Interviewer: The target is the bacterial bleomycin resistance protein: MTMDKSPALKNINPMIPAGSDMEKAITFYEQQLGFTTIHQEGDPLSMAIVQRDGATIFLLHNNDQQLAEWTTFRVLVDGVEQLYTEFLAKGGQMIHPNGKLETKPWGMKEFAVIDPAGVCITFYEPAN

The starting minibinder is: SRTRFLRSLLRANGYDEKGIDAMLEYFRKKYPDFFEAIMGVKSFSELRAAMKAAGEKTPENRKGMDEFKAAISNQ

In silico complex, binder last:
């Protein structure tokens, strides 16, 4: 049927430093960002996998605070304004004070959150 | 020229040349001291050090650092 399909990379599943308190990290991703934990491992916990829709993140126990503070990544969202409203309804404390929802001159509508370890996550959508 | 590394970093982050131009102009106008601190870096190590040093100097530089970090993926 489809005889010669060019290969296409489809997704990346980042592994990020989650700090020394894995339960705090898991609680944050679940209760503040609406993720579901689909796997956790270790005693004491050494890693967890959290997922929301098509976004999968591997949380790794890692107490290097400098590494976490310099870890950032961007998540493409359909409905970034609705997601922002959802996070505000949950208290909005996760929203980076310098990363509130804004349409940027580089063509993206985006906002940033900061997790308990200091990782910055930017949710974005093309502004058209 | 002086912004060669920054442009290559932004290309790797998926921005096209028009978006890169707009982003660099935005930072140059809105955060001039921060932009001056980072514009000539030649590596990611230099970028991290320059952003950290600038961000510690003033709250405005810290805002520039936070906004620039949000604009890139860095793992």
């Amino acid at each position: 049927m489809t005889m010669d399909k060019s290969p296409a990379l489809k997704n990346i599943n980042p592994m990020i430093p989650a700090g020394s308190d894995m339960e705090k990290a898991i609680t944050f991703y679940e209760q503040q960002l609406g993720f579901t934990t689909i796997h956790q491992e270790g005693d004491p916990l050494s890693m967890a996998i959290v997922q929301r829709d098509g976004a999968t993140i591997f949380l790794l126990h890692n107490n290097d605070q400098q590494l976490a503070e310099w870890t950032t990544f961007r998540v493409l969202v359909d409905g970034v304004e609705q997601l922002y409203t959802e996070f505000l309804a949950k208290g909005g404390q996760m929203i980076h004070p310098n990363g509130k929802l804004e349409t940027k001159p580089w063509g993206m509508k985006e906002f940033a959150v900061i997790d308990p370890a200091g990782v910055c996550i930017t949710f974005y959508e093309p502004a058209n | 020229s002086r912004t060669r590394f920054l442009r290559s970093l932004l290309r790797a982050n998926g921005y096209d040349e028009k978006g890169i131009d707009a982003m660099l102009e935005y930072f140059r106008k809105k955060y001039p001291d921060f932009f001056e601190a980072i514009m000539g870096v030649k590596s990611f190590s230099e970028l991290r050090a320059a952003m950290k040093a600038a961000g510690e100097k003033t709250p405005e530089n810290r805002k520039g650092m936070d906004e620039f970090k949000a604009a890139i993926s860095n793992q």

Designer: The structures and binding effects here are all computed, and none of these binders has been made or tested.

Interviewer: The first round changes the binder's Met23 to Ile, in helix 2, where methionine rests against the target's Trp106. Is affinity likely to rise or fall?

Designer: Likely to rise, so this becomes the current lead. Isoleucine keeps the tryptophan contact, which the binder's Ala22 joins and its Phe27 leaves. A stiffer, branched side chain may seat the helix better against the ring.

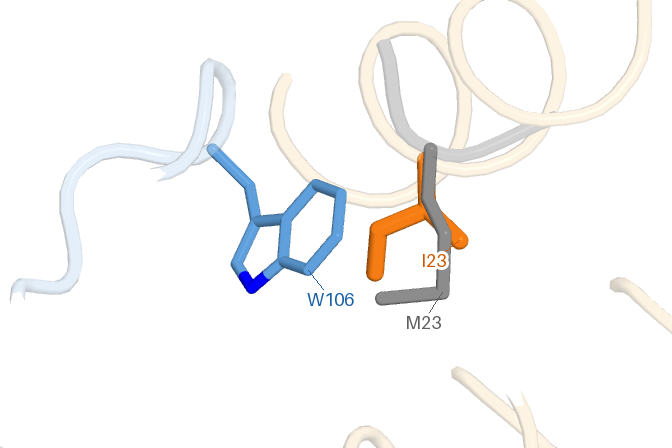
Met23 to Ile beside the target's Trp106, with the old side chain gray, the new one orange and target residues blue. The close-ups each come from a single predicted structure, whose polar contacts are dashed; some don't hold up in repeat predictions, and the text doesn't count them.

Interviewer: Next is Asn74 to Leu, in the binder's tail. Asparagine hydrogen-bonds to the backbone of the target's Trp70, while its main chain pairs with the target's Thr72. Will binding be looser?

Designer: No, it is predicted to be about as tight, and the current lead stays. Leucine lies against Trp70 and the main-chain pairing survives, so nonpolar contact may compensate for the lost bond.

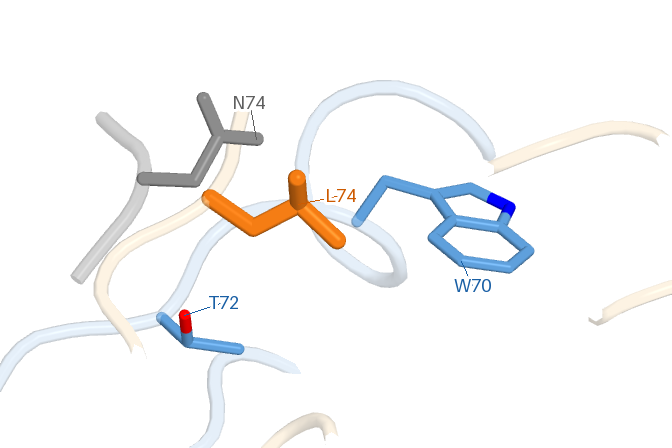
Asn74 to Leu, with the target's Trp70 and Thr72.

Interviewer: The binder's terminal glutamine leans on the target's Phe73. What is your best estimate for Gln75 to Val?

Designer: It weakens binding, by this estimate. Valine loses Phe73 and only grazes the target's Thr71. It is probably too short to reach the ring.

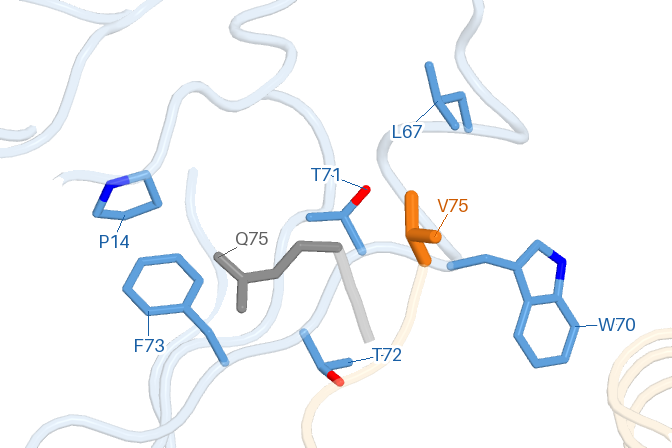
Gln75 to Val, with target residues including Thr71 and Phe73.

Interviewer: Assess Ala70 to Met, in helix 5. The alanine's backbone hydrogen-bonds to the target's Arg74 and Thr122.

Designer: It is likely to gain affinity, and becomes the current lead. Both bonds remain, and methionine reaches the target's His96, Asn98, Gly99 and Ala112. It appears to fill a hollow that alanine leaves empty.

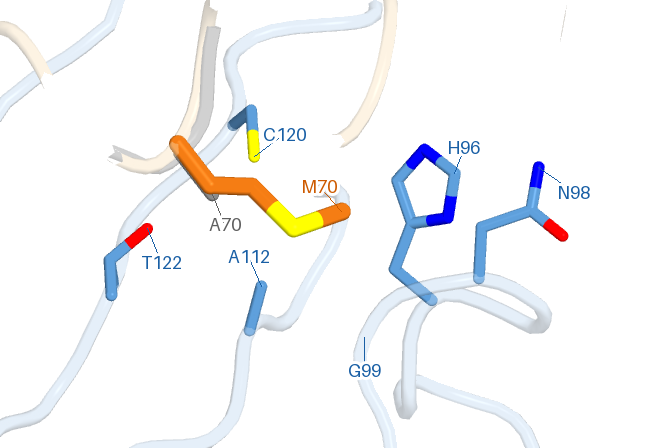
Ala70 to Met, with target residues including His96, Asn98, Gly99 and Ala112.

Interviewer: The binder's Tyr15 sits in a loop, against the target's Trp106. Will the target be held less tightly after Tyr15 to Asp?

Designer: Yes, far less tightly in the prediction. Aspartate finds no lasting contact, and the binder's Met70 loses its links to the target's Asn98 and Thr122. A short, charged group is probably a poor substitute for a ring beside tryptophan.

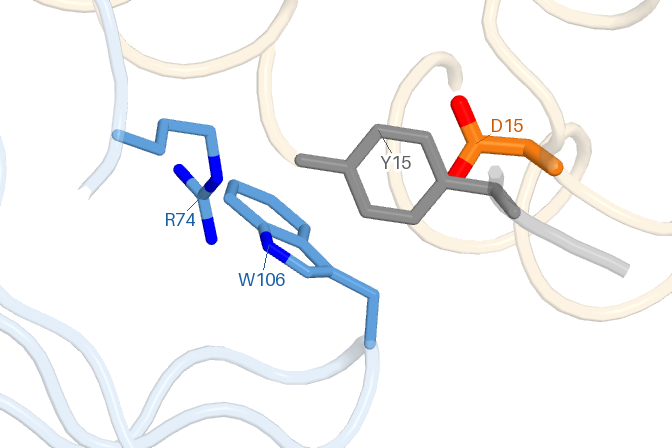
Tyr15 to Asp, with the target's Arg74 and Trp106.

Interviewer: In helix 5, the binder's Glu67 forms a salt bridge with the target's Lys104. Does Glu67 to Met strengthen, weaken or preserve binding?

Designer: Weakens it, by this estimate. Methionine settles against the target's Asn98, which apparently cannot make up for the missing charge pair.

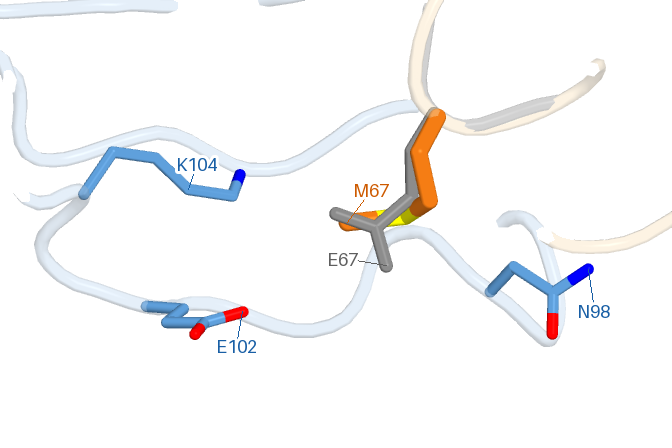
Glu67 to Met, with the target's Asn98, Glu102 and Lys104.

Interviewer: Consider Ala22 to Asn, in helix 2, where alanine touches the target's Trp106. Is a gain or a loss more likely?

Designer: A loss is predicted. Asparagine keeps that contact and adds a hydrogen bond to the backbone of the target's Pro105, but the binder's tail gives up some bonding to the target's Thr72. The larger, polar group may nudge the binder out of place.

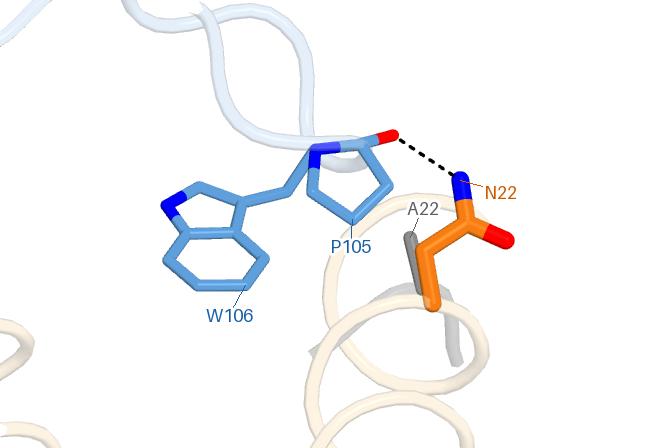
Ala22 to Asn, with the target's Pro105 and Trp106.

Interviewer: The binder's Met70 occupies the space by the target's His96, Asn98, Gly99 and Ala112. Will Met70 to Tyr loosen binding?

Designer: Yes, it is predicted to be much looser. The binder shifts, and tyrosine lies against the target's Arg74 and Trp106, giving up that space and the backbone bonds methionine makes. The rigid ring is probably too bulky for the hollow.

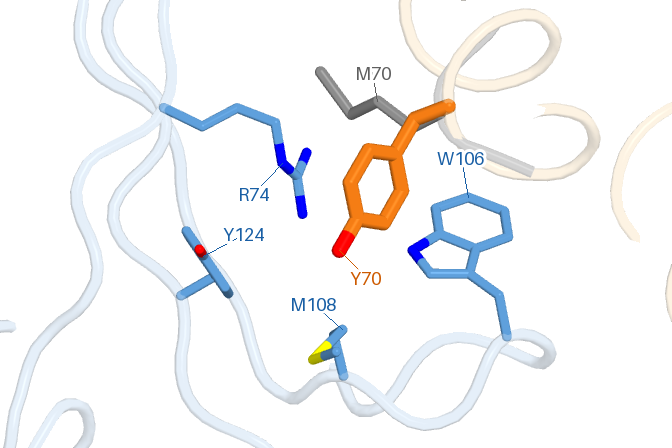
Met70 to Tyr, with the old binder laid onto the new pose and the target's Arg74, Trp106, Met108 and Tyr124.

Interviewer: What do you estimate for Tyr15 to Phe, at the loop position that meets the target's Trp106?

Designer: Weaker predicted binding. Phenylalanine still meets Trp106, but the binder's Met70 and tail lose hydrogen bonds to the target. Only the hydroxyl is removed, so it presumably helps position the binder.

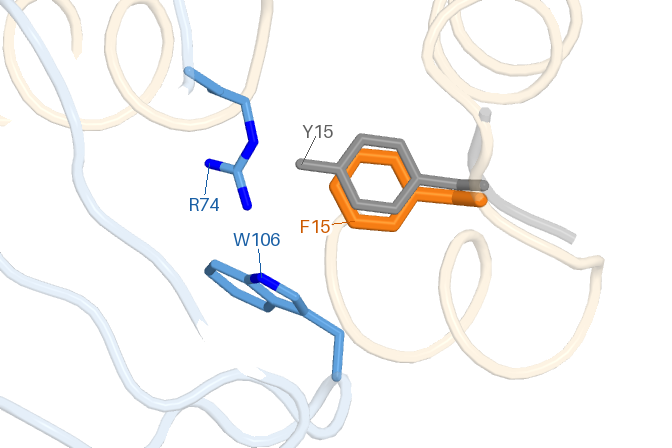
Tyr15 to Phe, with the target's Arg74 and Trp106.

Interviewer: Assess Glu67 to Phe, which replaces the binder's salt-bridge partner for the target's Lys104.

Designer: It is likely to lose a great deal of affinity. The ring touches the target's Asn98 and Lys104 but cannot pair with the charge. As with methionine, the missing acid is the likely cause, and the ring's bulk may add to the cost.

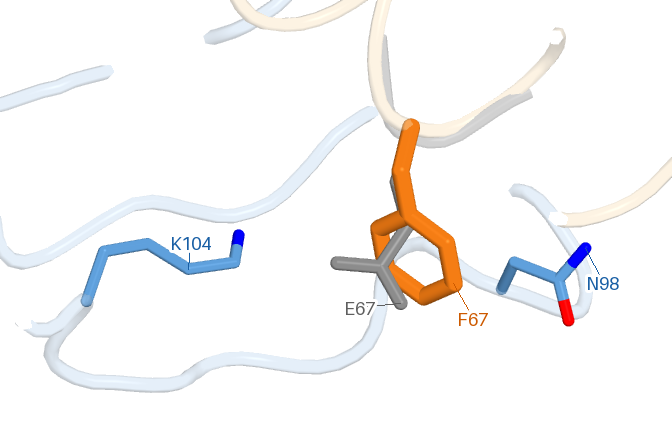
Glu67 to Phe, with the target's Asn98 and Lys104.

Interviewer: In helix 2, the binder's Tyr26 hydrogen-bonds to the target's Lys104 and covers its Pro105 and Trp106. Will binding be less tight after Tyr26 to Trp?

Designer: Yes, less tight as modelled. Tryptophan touches those same residues, but the hydrogen bond is gone. Tyrosine's size and hydroxyl seem better matched to this spot.

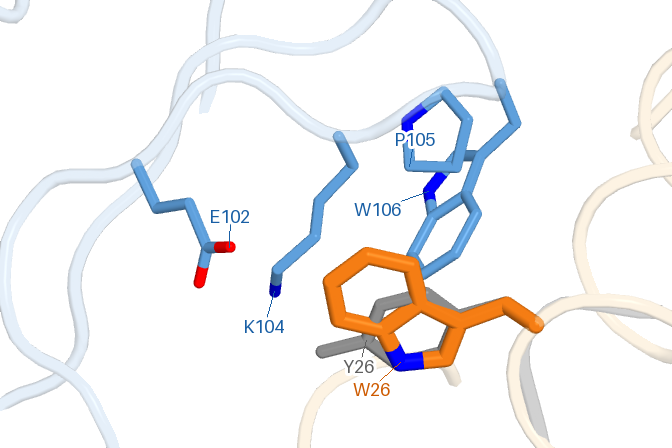
Tyr26 to Trp, with the target's Glu102, Lys104, Pro105 and Trp106.

Interviewer: The binder's Lys63, in helix 5, lies along the target's Asn98. Does Lys63 to Leu strengthen, weaken or preserve binding?

Designer: It weakens it greatly, by this estimate. Leucine touches the target's His96 as well as Asn98, but the binder adopts a different pose. The local contacts don't explain so large a loss.

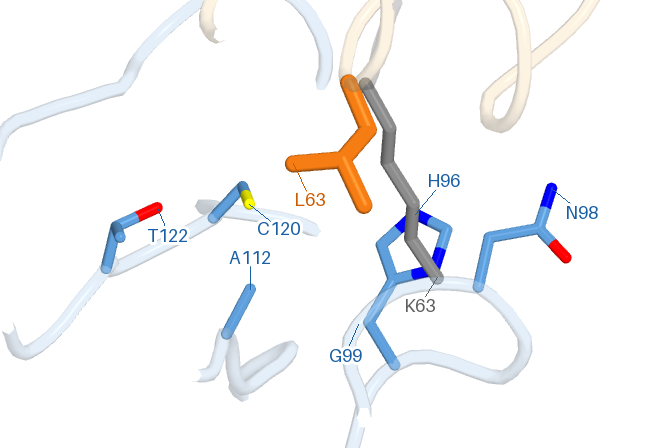
Lys63 to Leu, with the old binder laid onto the new pose and target residues including His96 and Asn98.

Interviewer: Now Ala71 to Val, also in helix 5, where alanine only brushes the target's Arg74. Is affinity likely to go up or down?

Designer: Likely up, and this becomes the current lead. Valine reaches the target's Trp106, and the binder's Ala22 picks up the target's Pro105. The added nonpolar bulk plausibly closes a gap beside the tryptophan.

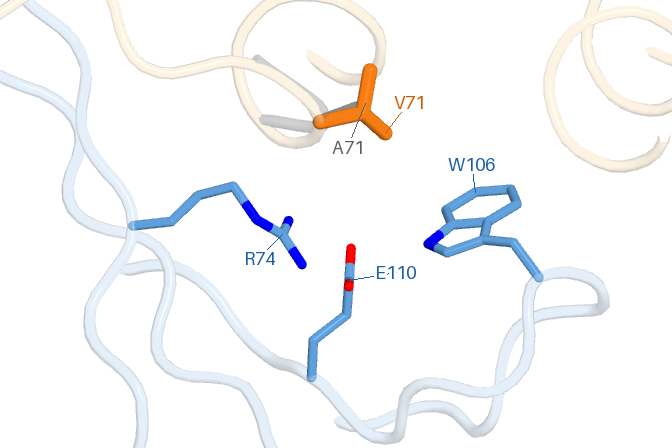
Ala71 to Val, with the target's Arg74, Trp106 and Glu110.

Interviewer: The binder's Gly64, in the same helix, has no stable contact with the target. Will Gly64 to Ala reduce binding?

Designer: Yes, a reduction is predicted. Alanine makes no lasting contact either, yet the binder's Tyr15 leaves the target's Trp106, and its Ala22 leaves the target's Pro105. The effect seems indirect, perhaps through crowding within the binder.

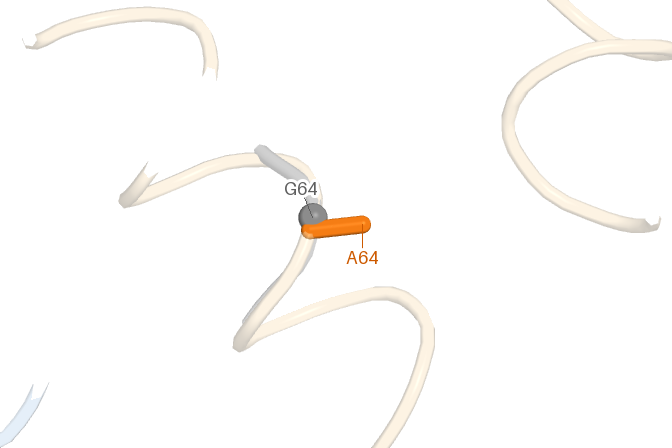
Gly64 to Ala, with no target residue close enough to be drawn.

Interviewer: In the current lead, Tyr15 hydrogen-bonds to the target's Arg74 besides touching its Trp106. Your estimate for Tyr15 to Glu?

Designer: Much weaker predicted binding. Glutamate could in principle pair with arginine, but it holds on to nothing, and helix 5 sheds contacts too. Taken with aspartate and phenylalanine, this suggests the ring matters most and the hydroxyl adds to it.

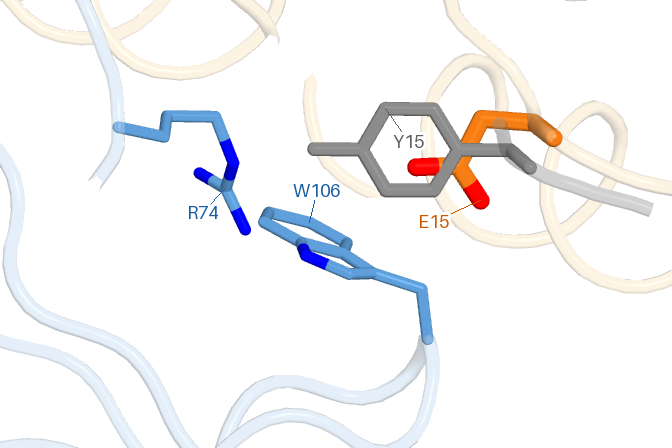
Tyr15 to Glu, with the target's Arg74 and Trp106.

Interviewer: Assess Met70 to Leu, where the binder's methionine contacts the target's His96, Asn98, Gly99 and Ala112.

Designer: Affinity probably holds, and the current lead keeps methionine. Leucine retains its backbone bonds and the His96 and Ala112 contacts, trading Asn98 and Gly99 for the target's Cys120. The hollow seems to accept either medium-sized nonpolar side chain.

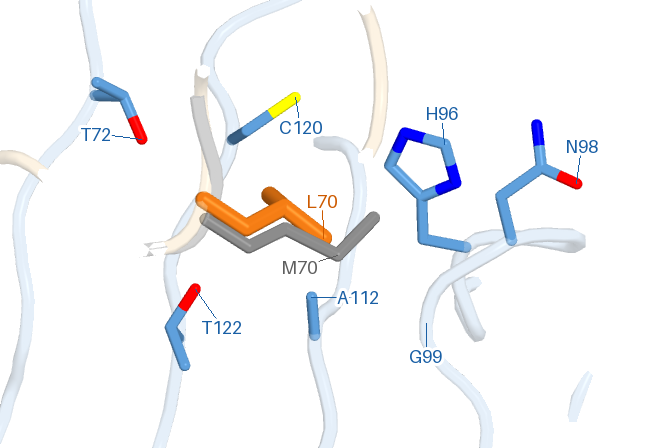
Met70 to Leu, with target residues including His96, Ala112 and Cys120.

Interviewer: Will the target be bound less tightly after Tyr26 to Ile? Here the binder's tyrosine spans the target's Pro105 and Trp106.

Designer: Yes, far less tightly in the model. Isoleucine keeps only Pro105, and the salt bridge from the binder's Glu67 to the target's Lys104 disappears. An aromatic ring seems needed to reach Trp106, which would explain why tryptophan costs less.

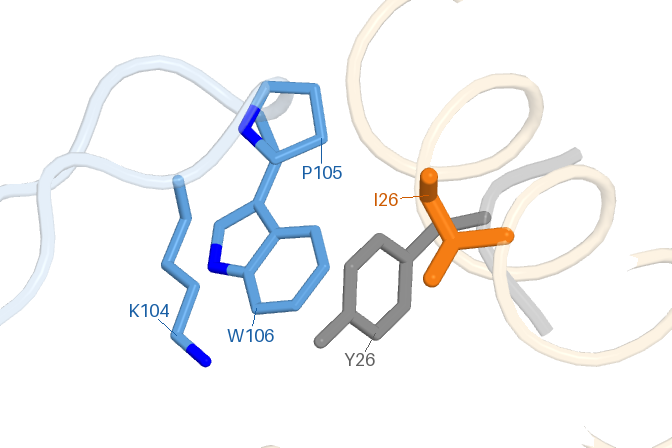
Tyr26 to Ile, with the target's Lys104, Pro105 and Trp106.

Interviewer: In the binder's tail, Ser73 touches the target's Phe73 and hydrogen-bonds to the backbone of its Arg74. What do you expect from Ser73 to Trp?

Designer: Sharply weaker binding, by this estimate. Tryptophan loses the hydrogen bond and merely skims the target's Thr72, Phe73 and Arg74, while the binder's Tyr15 slips off the target's Trp106. The ring probably cannot fit where serine lies close to the strand.

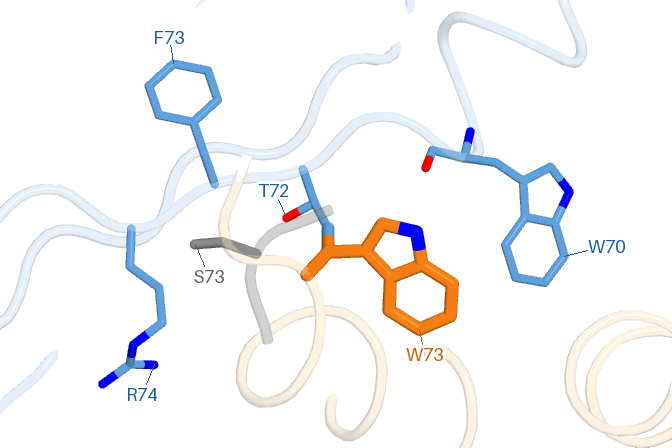
Ser73 to Trp, with the target's Trp70, Thr72, Phe73 and Arg74.

Interviewer: Which design comes out best overall?

Designer: The one carrying Met23 to Ile, Ala70 to Met and Ala71 to Val. It is predicted to bind far better than the starting design, and its interface is modelled with confidence. Its sequence is: SRTRFLRSLLRANGYDEKGIDAILEYFRKKYPDFFEAIMGVKSFSELRAAMKAAGEKTPENRKGMDEFKMVISNQ

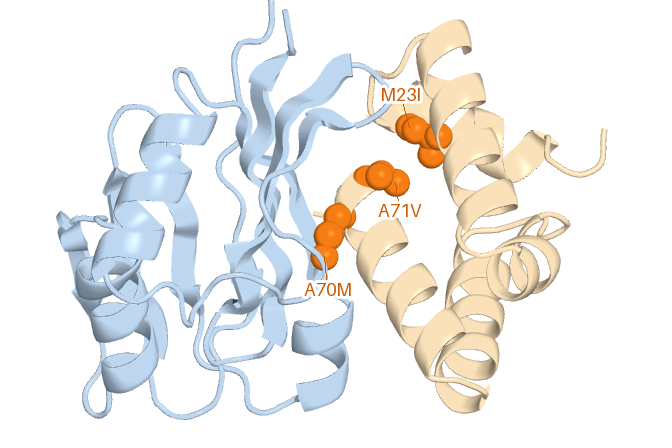
The whole final complex, with the target pale blue, the binder pale orange and the side chains that differ from the start as orange spheres.

Interviewer: What does this target want from a binder?

Designer: The predictions favor a close, largely nonpolar fit around the target's Pro105 and Trp106. The binder supplies it with tyrosines at 15 and 26, a small alanine at 22, and branched side chains at 23 and 71. They also favor methionine or leucine at binder position 70, in the hollow by the target's His96 and Ala112, and glutamate at 67 to pair with the target's Lys104.

Along the target's strand from Thr72 to Arg74, they favor a tail that hydrogen-bonds to the backbone, with a small serine at binder position 73, asparagine or leucine at 74, and glutamine's reach at 75. The binder's Arg48, Met51, Lys52, Met65 and Lys69 cover the target's Trp70, and its Asp66 meets the target's His96 and Asn98, though no round varies them.

The edits to avoid in the binder, on these predictions, are acids at 15, isoleucine at 26, large rings at 70 or 73, and nonpolar replacements for Glu67. Lys63 and Gly64 also look best left alone, although each has only a single alternative for comparison.